Mutating a Nanobody Against a 4Fe-4S Ferredoxin-Type Protein

The starting design was a 121-residue nanobody that lay with its framework face and three CDR loops against a 4Fe-4S ferredoxin-type domain-containing protein from a Marinimicrobia bacterium. All structures here were computed, and every statement about binding is a prediction drawn from the modeled interface rather than a measurement. Residues are numbered sequentially along each chain, not by an antibody scheme.

Target sequence: MKKNAEITINEEWCKSCEICVAFCPKKVYEMGRFYPKIVRPEDCTACMLCEKLCPDFAITVTVPDKIEKSQ

Starting nanobody: QVQLQESGGGLVQPGGSLRLSCAASGRTLGIELDSWFRQAPGKEREFVAVASRRLGSTFYADSVQGRFTVSRDDAKNTVYLQMNSLKPEDTAVYYCAIFQRLAPHRYMLYWGQGTQVTVSA

The two are predicted to dock like this:
Amino acid sequence: MKKNAEITINEEWCKSCEICVAFCPKKVYEMGRFYPKIVRPEDCTACMLCEKLCPDFAITVTVPDKIEKSQ
Amino acid sequence: QVQLQESGGGLVQPGGSLRLSCAASGRTLGIELDSWFRQAPGKEREFVAVASRRLGSTFYADSVQGRFTVSRDDAKNTVYLQMNSLKPEDTAVYYCAIFQRLAPHRYMLYWGQGTQVTVSA
Repeated sequence: MKKNAEITINEEWCKSCEICVAFCPKKVYEMGRFYPKIVRPEDCTACMLCEKLCPDFAITVTVPDKIEKSQ
Repeated sequence: QVQLQESGGGLVQPGGSLRLSCAASGRTLGIELDSWFRQAPGKEREFVAVASRRLGSTFYADSVQGRFTVSRDDAKNTVYLQMNSLKPEDTAVYYCAIFQRLAPHRYMLYWGQGTQVTVSA
């Protein structure tokens, strides 16, 4: 079953710590020059680890279907 | 700088247990994540477990959830990985990784040299 998580990276807040790249169990990210690139979004399981661990709060992970339905 | 020394690896039978240790020395102020990764032959290194000091929580890869426990001894600057119910697929070199905040936007990620865990009948 596919997960359809949306991932947003705030480039202004990101300080290149690379935690999200290193700690993602599904290797969704690769490090670009200054902030991560989302290279395998389809493999994201919405575990929220990257969002929780980011020291600069630069990553947001959402599951759009739940947000739309809660209205 | 932080130096990391892993220990506790070895050969164990399936269903057995091992406890890995990672002792941190040097300038250890500001460590925020204490973690374990592993790399099996021919595979990419993968996340195993992490303890976040900021969140006060631990997180695990699905493949080890319920079998592995990460913990810390602050007095010894040592992080542990308790591995129970070991399986042949847990065979790998296990690496300690420490994330340290030196300043609001200055970070370091340190890796240990690794310790071999072999699970074989």

The target offered a hydrophobic helical surface formed by Ile19, Ala22, Phe23, Leu49 and Leu53. Its Phe23 was surrounded by the binder's Leu33, Ser35, Phe37, Phe47 and Val50. CDR2 lay near target Lys52 and Leu53, while CDR3 covered the target loops bearing Lys15, Cys17, Pro55 and Asp56. Each step below was compared with the parent sequence, the best design up to that point. Mutated residues always belong to the binder.

The first step was Ser52→Thr, at a CDR2 serine that only grazed target Leu53. The mutation was predicted to impair binding severely. Threonine still just reached Leu53, and binder Leu33 now met that residue, but binder Arg54 lost its hydrogen bond to the backbone of target Lys52 and binder Leu55 lost contact with the same lysine. The extra methyl group probably disturbed the seating of CDR2.

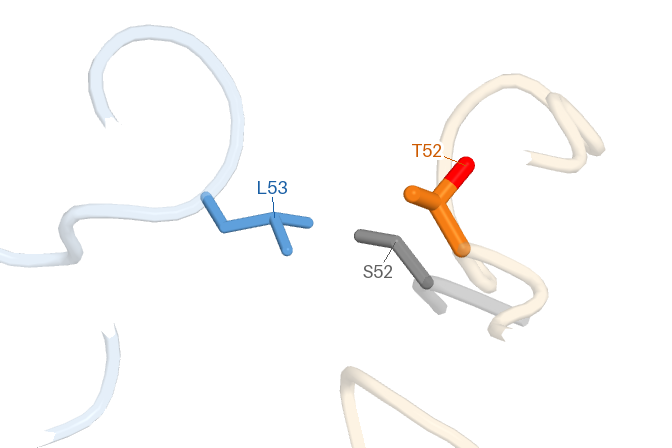
Ser52→Thr beside target Leu53, with the old side chain in gray, the new one in orange and target residues in blue. Each close-up shows one of several predicted models, with close polar atoms joined by dashes; some don't hold up in repeat predictions, and the text doesn't count them.

Ile31→Val shortened a CDR1 residue that had no lasting contact with the target. Predicted binding was essentially unchanged. Valine made no lasting contact either, so the missing carbon seemed to matter little, and the parent sequence was kept.

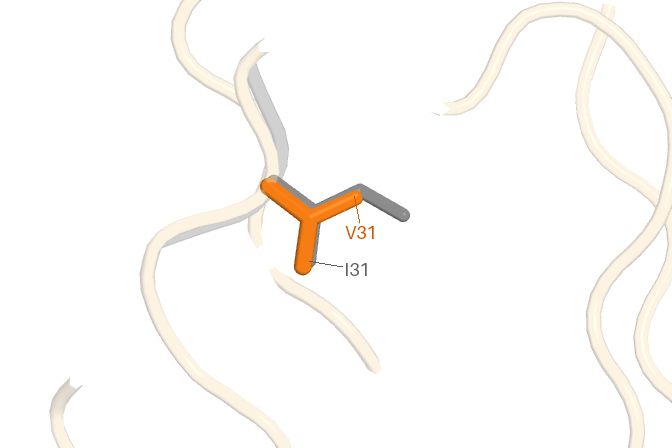
Ile31→Val, with no target residue close enough to be drawn.

Ser35→Gln/Phe99→Leu changed a serine resting against target Phe23 and a CDR3 ring that met target Cys17, Ile19 and Pro55. Together the mutations were predicted to impair binding greatly, and the complex could not be modeled reliably. Glutamine may have been too long for the space beside Phe23, although its effect could not be separated from that of the leucine.

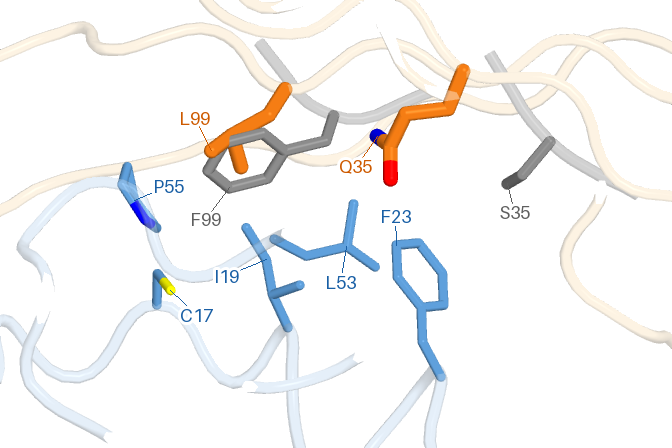
Ser35→Gln/Phe99→Leu with target Cys17, Ile19, Phe23, Leu53 and Pro55.

Leu33→Asn put an amide in place of a leucine that nestled against target Ile19 and Phe23. This step was predicted to impair binding. Asparagine only brushed target Ile19 and Leu53 and no longer engaged Phe23. A polar group was presumably a poor partner for a surface that offered it so little hydrogen bonding.

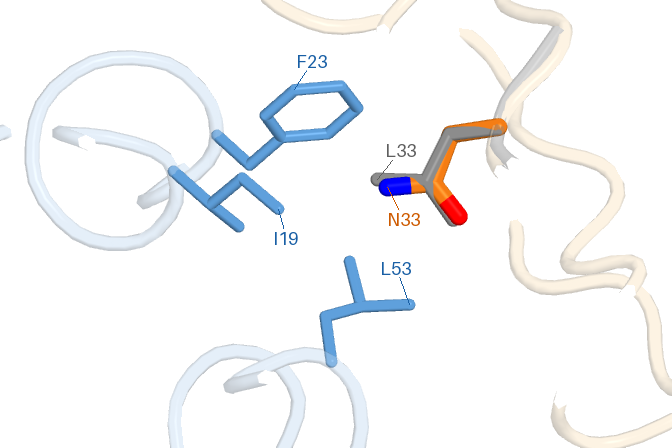
Leu33→Asn with target Ile19, Phe23 and Leu53.

Tyr107→Phe removed the hydroxyl from a CDR3 residue that lay against target Cys17 and Pro55 and hydrogen-bonded to target Asp56. The mutation was predicted to improve binding, and the variant became the parent sequence. The ring now lay along target Lys15, Ser16 and Cys17. Binder Arg101 replaced binder Phe99 against target Pro55 and formed a salt bridge with Asp56. Giving up the hydrogen bond apparently left the aspartate available to a charged partner.

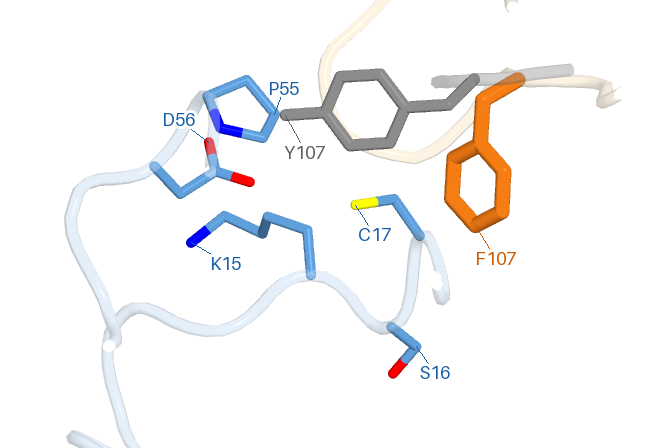
Tyr107→Phe with target Lys15, Ser16, Cys17, Pro55 and Asp56.

Leu33→Ile exchanged the leucine against target Ile19 and Phe23 for its isomer. A large impairment of binding was predicted. Isoleucine touched the same target residues, so the contacts did not explain the result. Branching closer to the backbone may have strained the local fit.

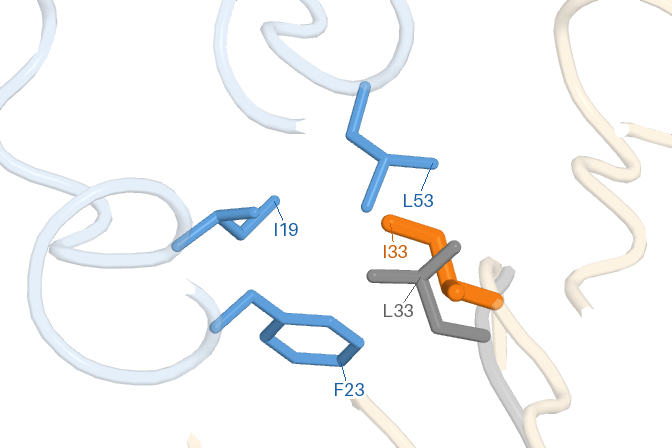
Leu33→Ile with target Ile19, Phe23 and Leu53.

Glu32→Leu/Phe99→Val altered a CDR1 glutamate that skimmed target Pro55 and the phenylalanine now lying against target Cys17 and Ile19. The pair was predicted to improve binding, and both mutations entered the parent sequence. Leu32 settled against target Pro55, and Val99 met target Ile19 and Phe23. Binder Phe107 moved from target Ser16 toward Pro55, while binder Arg101 left that proline and binder Arg54 lost a hydrogen bond to the backbone of target Leu53. Better nonpolar coverage of Pro55 and Phe23 plausibly outweighed these losses, but neither mutation could be credited alone.

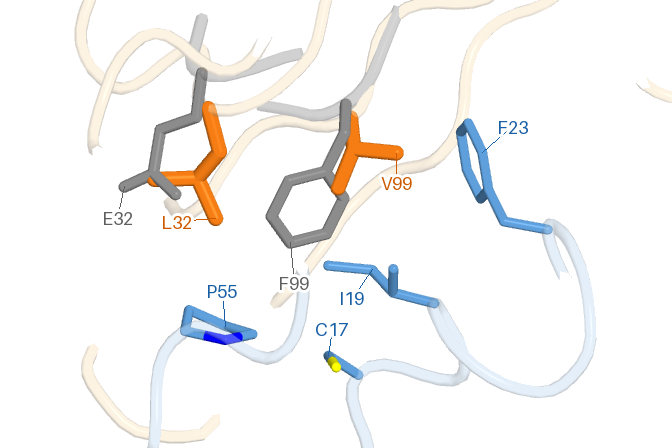
Glu32→Leu/Phe99→Val with target Cys17, Ile19, Phe23 and Pro55.

Leu33→Ile/Ser35→Pro changed two neighbors of target Phe23, the first of which also touched target Ile19. This combination was predicted to impair binding sharply and gave no dependable placement on the target. Isoleucine had already been costly alone in an earlier parent sequence. Proline, which lacks a backbone NH, may also have disrupted the strand.

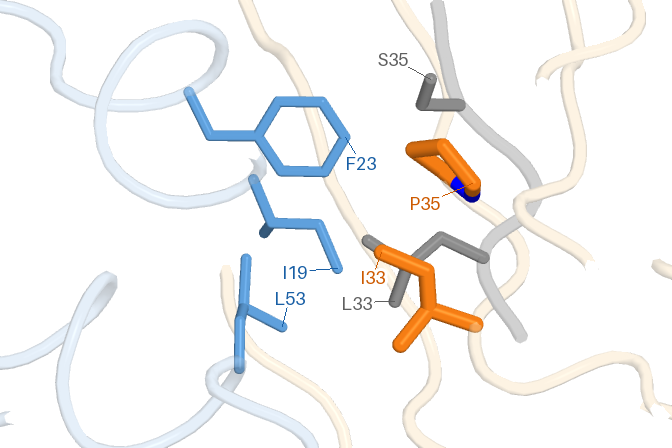
Leu33→Ile/Ser35→Pro with target Ile19, Phe23 and Leu53.

Leu32→Val/Arg101→Leu replaced the leucine on target Pro55 and the arginine paired with target Asp56. Binding was predicted to be heavily impaired. Neither new residue held a steady contact. Binder His105 formed a hydrogen bond to Asp56, but binder Arg54 lost its bond to the backbone of target Cys54, and binder Phe107 left target Lys15. Valine was probably too short and leucine could not form a salt bridge, though the share of each was unknown.

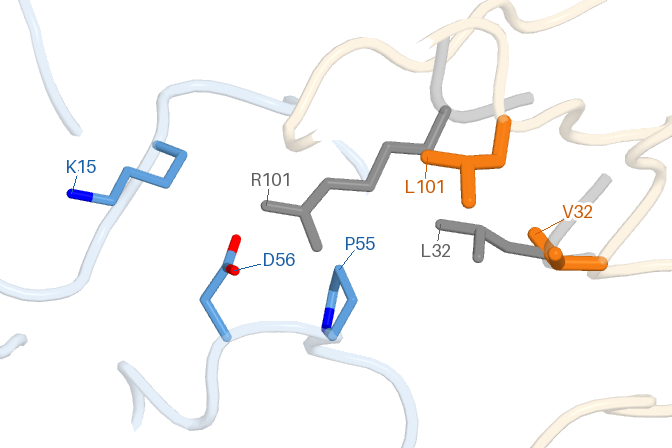
Leu32→Val/Arg101→Leu with target Lys15, Pro55 and Asp56.

Phe107→Tyr returned the hydroxyl to a ring that now touched target Lys15, Cys17 and Pro55. The reversion was predicted to impair binding. Tyrosine kept Cys17 and Pro55 and regained its hydrogen bond to target Asp56, while the Lys15 contact and the salt bridge from binder Arg101 disappeared. This mirrored the earlier exchange and supported the inference that tyrosine and arginine competed for the aspartate.

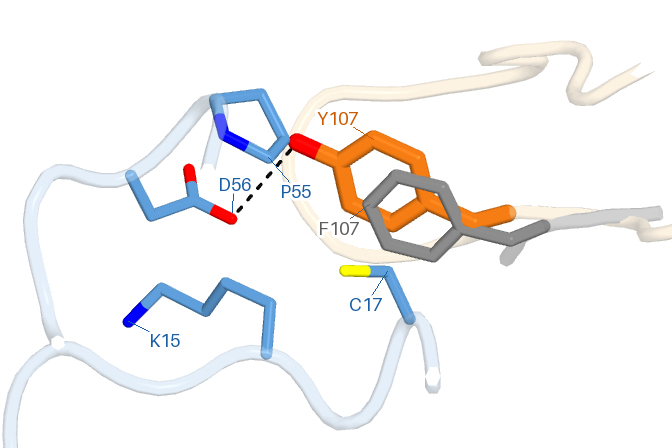
Phe107→Tyr with target Lys15, Cys17, Pro55 and Asp56.

Leu33→Tyr introduced an aromatic ring where leucine met target Ile19 and Phe23. The step was predicted to impair binding drastically, and the nanobody's position became uncertain. Tyrosine was probably too bulky. Taken with asparagine and isoleucine, it suggested a site sensitive to size, polarity and shape alike.

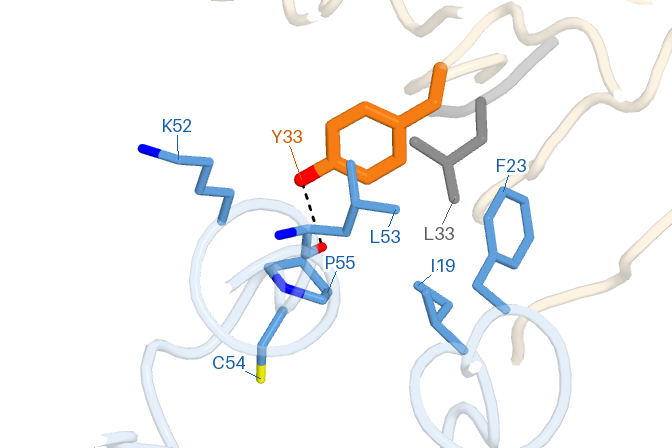
Leu33→Tyr with target Ile19, Phe23, Lys52, Leu53, Cys54 and Pro55.

Ser35→Val/Val50→Leu enlarged two residues touching target Phe23, with Val50 also reaching target Leu53. A severe impairment of binding was predicted, and no trustworthy complex emerged. The added bulk may have crowded Phe23, but either mutation could have been responsible.

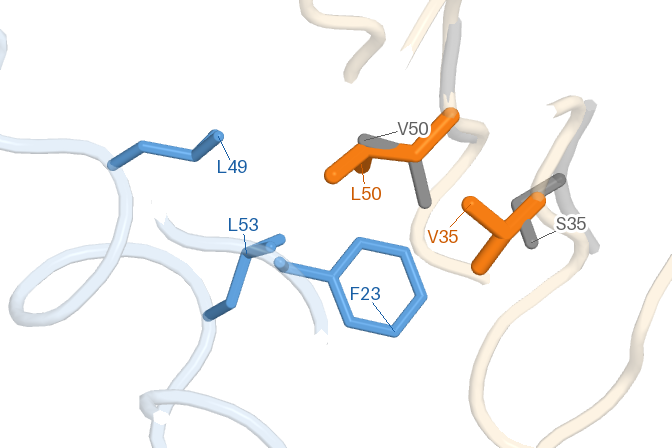
Ser35→Val/Val50→Leu, laid onto the parent sequence's pose, with target Phe23, Leu49 and Leu53.

Ser52→Asp placed a negative charge at the serine bordering target Leu53. It was predicted to impair binding greatly. Aspartate made only glancing contact with target Lys52 and Leu53, without a salt bridge. Binder Phe47 and Phe59 picked up target Pro25 and Cys47, respectively, but binder Leu32, Leu33 and Val50 lost target Pro55, Ile19 and Leu53, in that order. Since both threonine and aspartate altered contacts elsewhere, this position seemed to have little room for anything beyond serine.

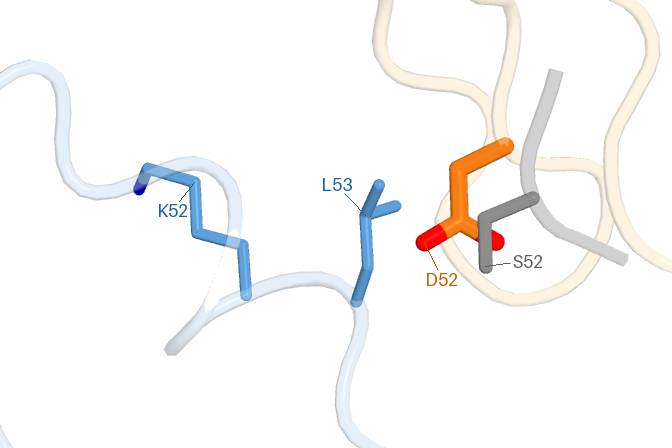
Ser52→Asp with target Lys52 and Leu53.

Leu33→Ile/Val50→Ser/Phe107→Leu changed the residues covering target Ile19 and Phe23, target Phe23 and Leu53, and target Lys15, Cys17 and Pro55, respectively. The set was predicted to impair binding severely and yielded no reliable arrangement of the chains. Ile33 might have sufficed, given its earlier result, so little could be learned about the other two mutations.

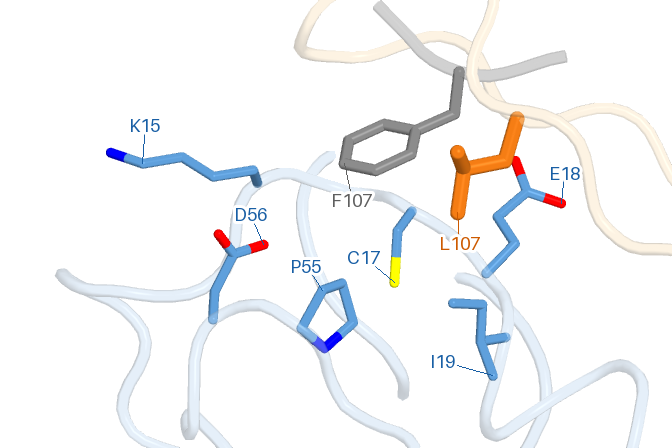
The Phe107→Leu mutation of this step with target Lys15, Cys17, Glu18, Ile19, Pro55 and Asp56.

Leu32→Phe/Val50→Tyr/Arg54→Ile replaced the leucine on target Pro55, the valine on target Phe23 and Leu53, and an arginine that lay against target Phe57 and hydrogen-bonded to the backbone of target Lys52 and Cys54. Binding was predicted to be greatly impaired, and the model could not place the nanobody with confidence. The new rings may have been too large, and an isoleucine side chain cannot donate hydrogen bonds, but no single cause was isolated.

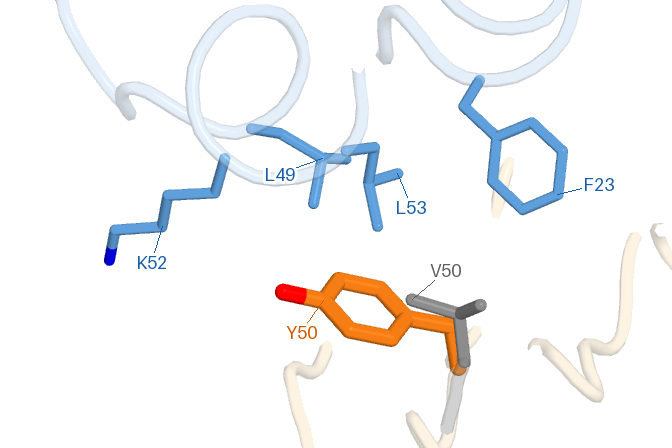
The Val50→Tyr mutation of this step with target Phe23, Leu49, Lys52 and Leu53.

Phe107→Glu substituted a carboxylate for the ring on target Lys15, Cys17 and Pro55. This mutation was predicted to impair binding. Of those contacts glutamate kept only Pro55, and its charge sat close to target Asp56. Binder His105 gained a hydrogen bond to that aspartate, while binder Leu32, Leu33 and Val50 again lost their respective contacts with target Pro55, Ile19 and Leu53. Charge repulsion and the missing ring probably both contributed.

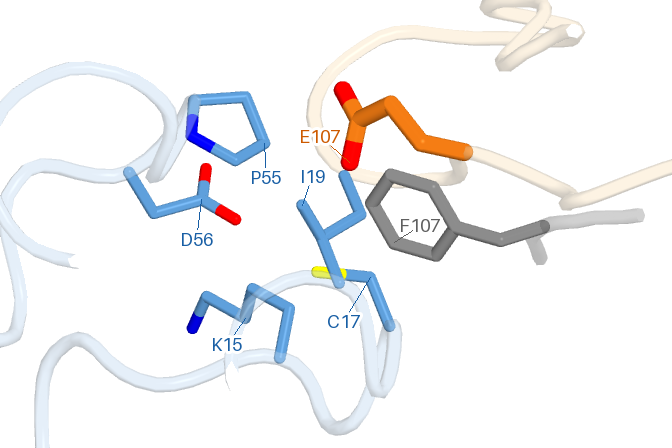
Phe107→Glu with target Lys15, Cys17, Ile19, Pro55 and Asp56.

Pro104→Ser/His105→Asp/Leu109→Phe changed three CDR3 residues. The proline grazed target Lys15, the histidine rested against it, and the leucine had no persistent contact. The combination was predicted to improve binding and became the parent sequence. Ser104 and Asp105 touched Lys15 only lightly, whereas Phe109 spread over target Glu18, Ile19 and Ala22. This added coverage of the helix was a plausible source of the gain, although none of the three mutations was tested alone.

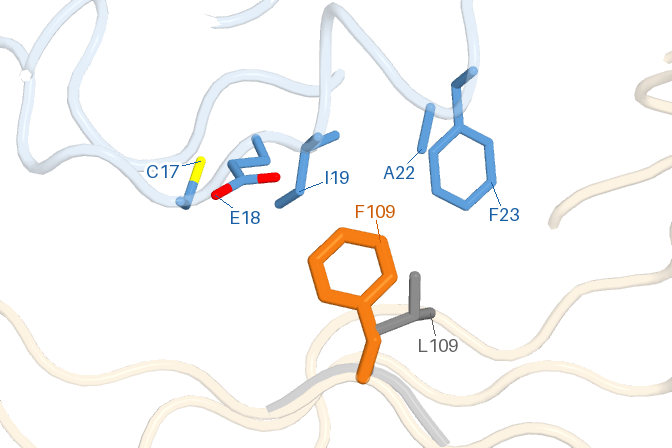
The Leu109→Phe mutation of this step with target Cys17, Glu18, Ile19, Ala22 and Phe23.

That variant was the best design overall and was predicted to improve binding greatly over the start, with a confidently modeled interface. It carried Glu32→Leu/Phe99→Val/Pro104→Ser/His105→Asp/Tyr107→Phe/Leu109→Phe.

Final nanobody: QVQLQESGGGLVQPGGSLRLSCAASGRTLGILLDSWFRQAPGKEREFVAVASRRLGSTFYADSVQGRFTVSRDDAKNTVYLQMNSLKPEDTAVYYCAIVQRLASDRFMFYWGQGTQVTVSA

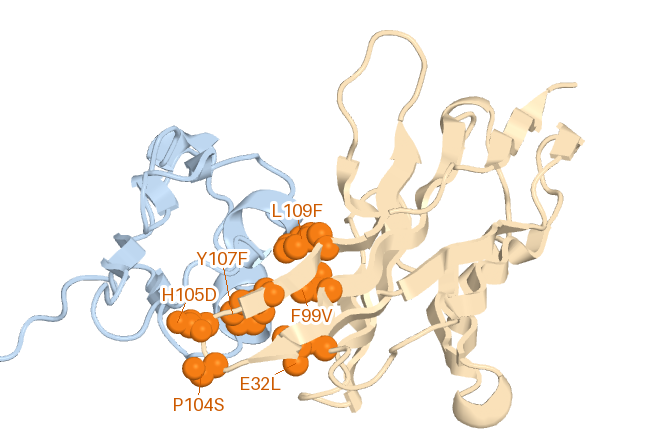
The whole final complex, with the target in pale blue, the binder in pale orange and the side chains that differ from the start as orange spheres.

For this target, the predictions favored a closely fitted, largely nonpolar cover over Ile19, Ala22, Phe23, Leu49 and Leu53. The binder supplied it with Leu33, a small Ser35, compact Val50 and Val99, and aromatic rings at positions 37, 47, 59 and 109. Along the target's Lys15, Cys17 and Pro55, they favored phenylalanine at binder position 107, with binder Leu32 also covering the proline. Polar contacts lay around this core: binder Arg101 paired with target Asp56, binder Arg54 bonded to the backbone of target Lys52 and Cys54, and binder Glu44 and the backbone of binder Arg45 engaged target Lys27.

The predictions argued against polar, β-branched or bulky replacements for binder Leu33, against enlarging binder Ser52, and against a hydroxyl or negative charge at binder position 107. Changes at binder positions 35 and 50 also fared poorly, but were tried only in combinations. Overall, the predictions favored preserving the snug fit around target Phe23, leaving target Asp56 to an arginine, and extending nonpolar contact at the edges of the site.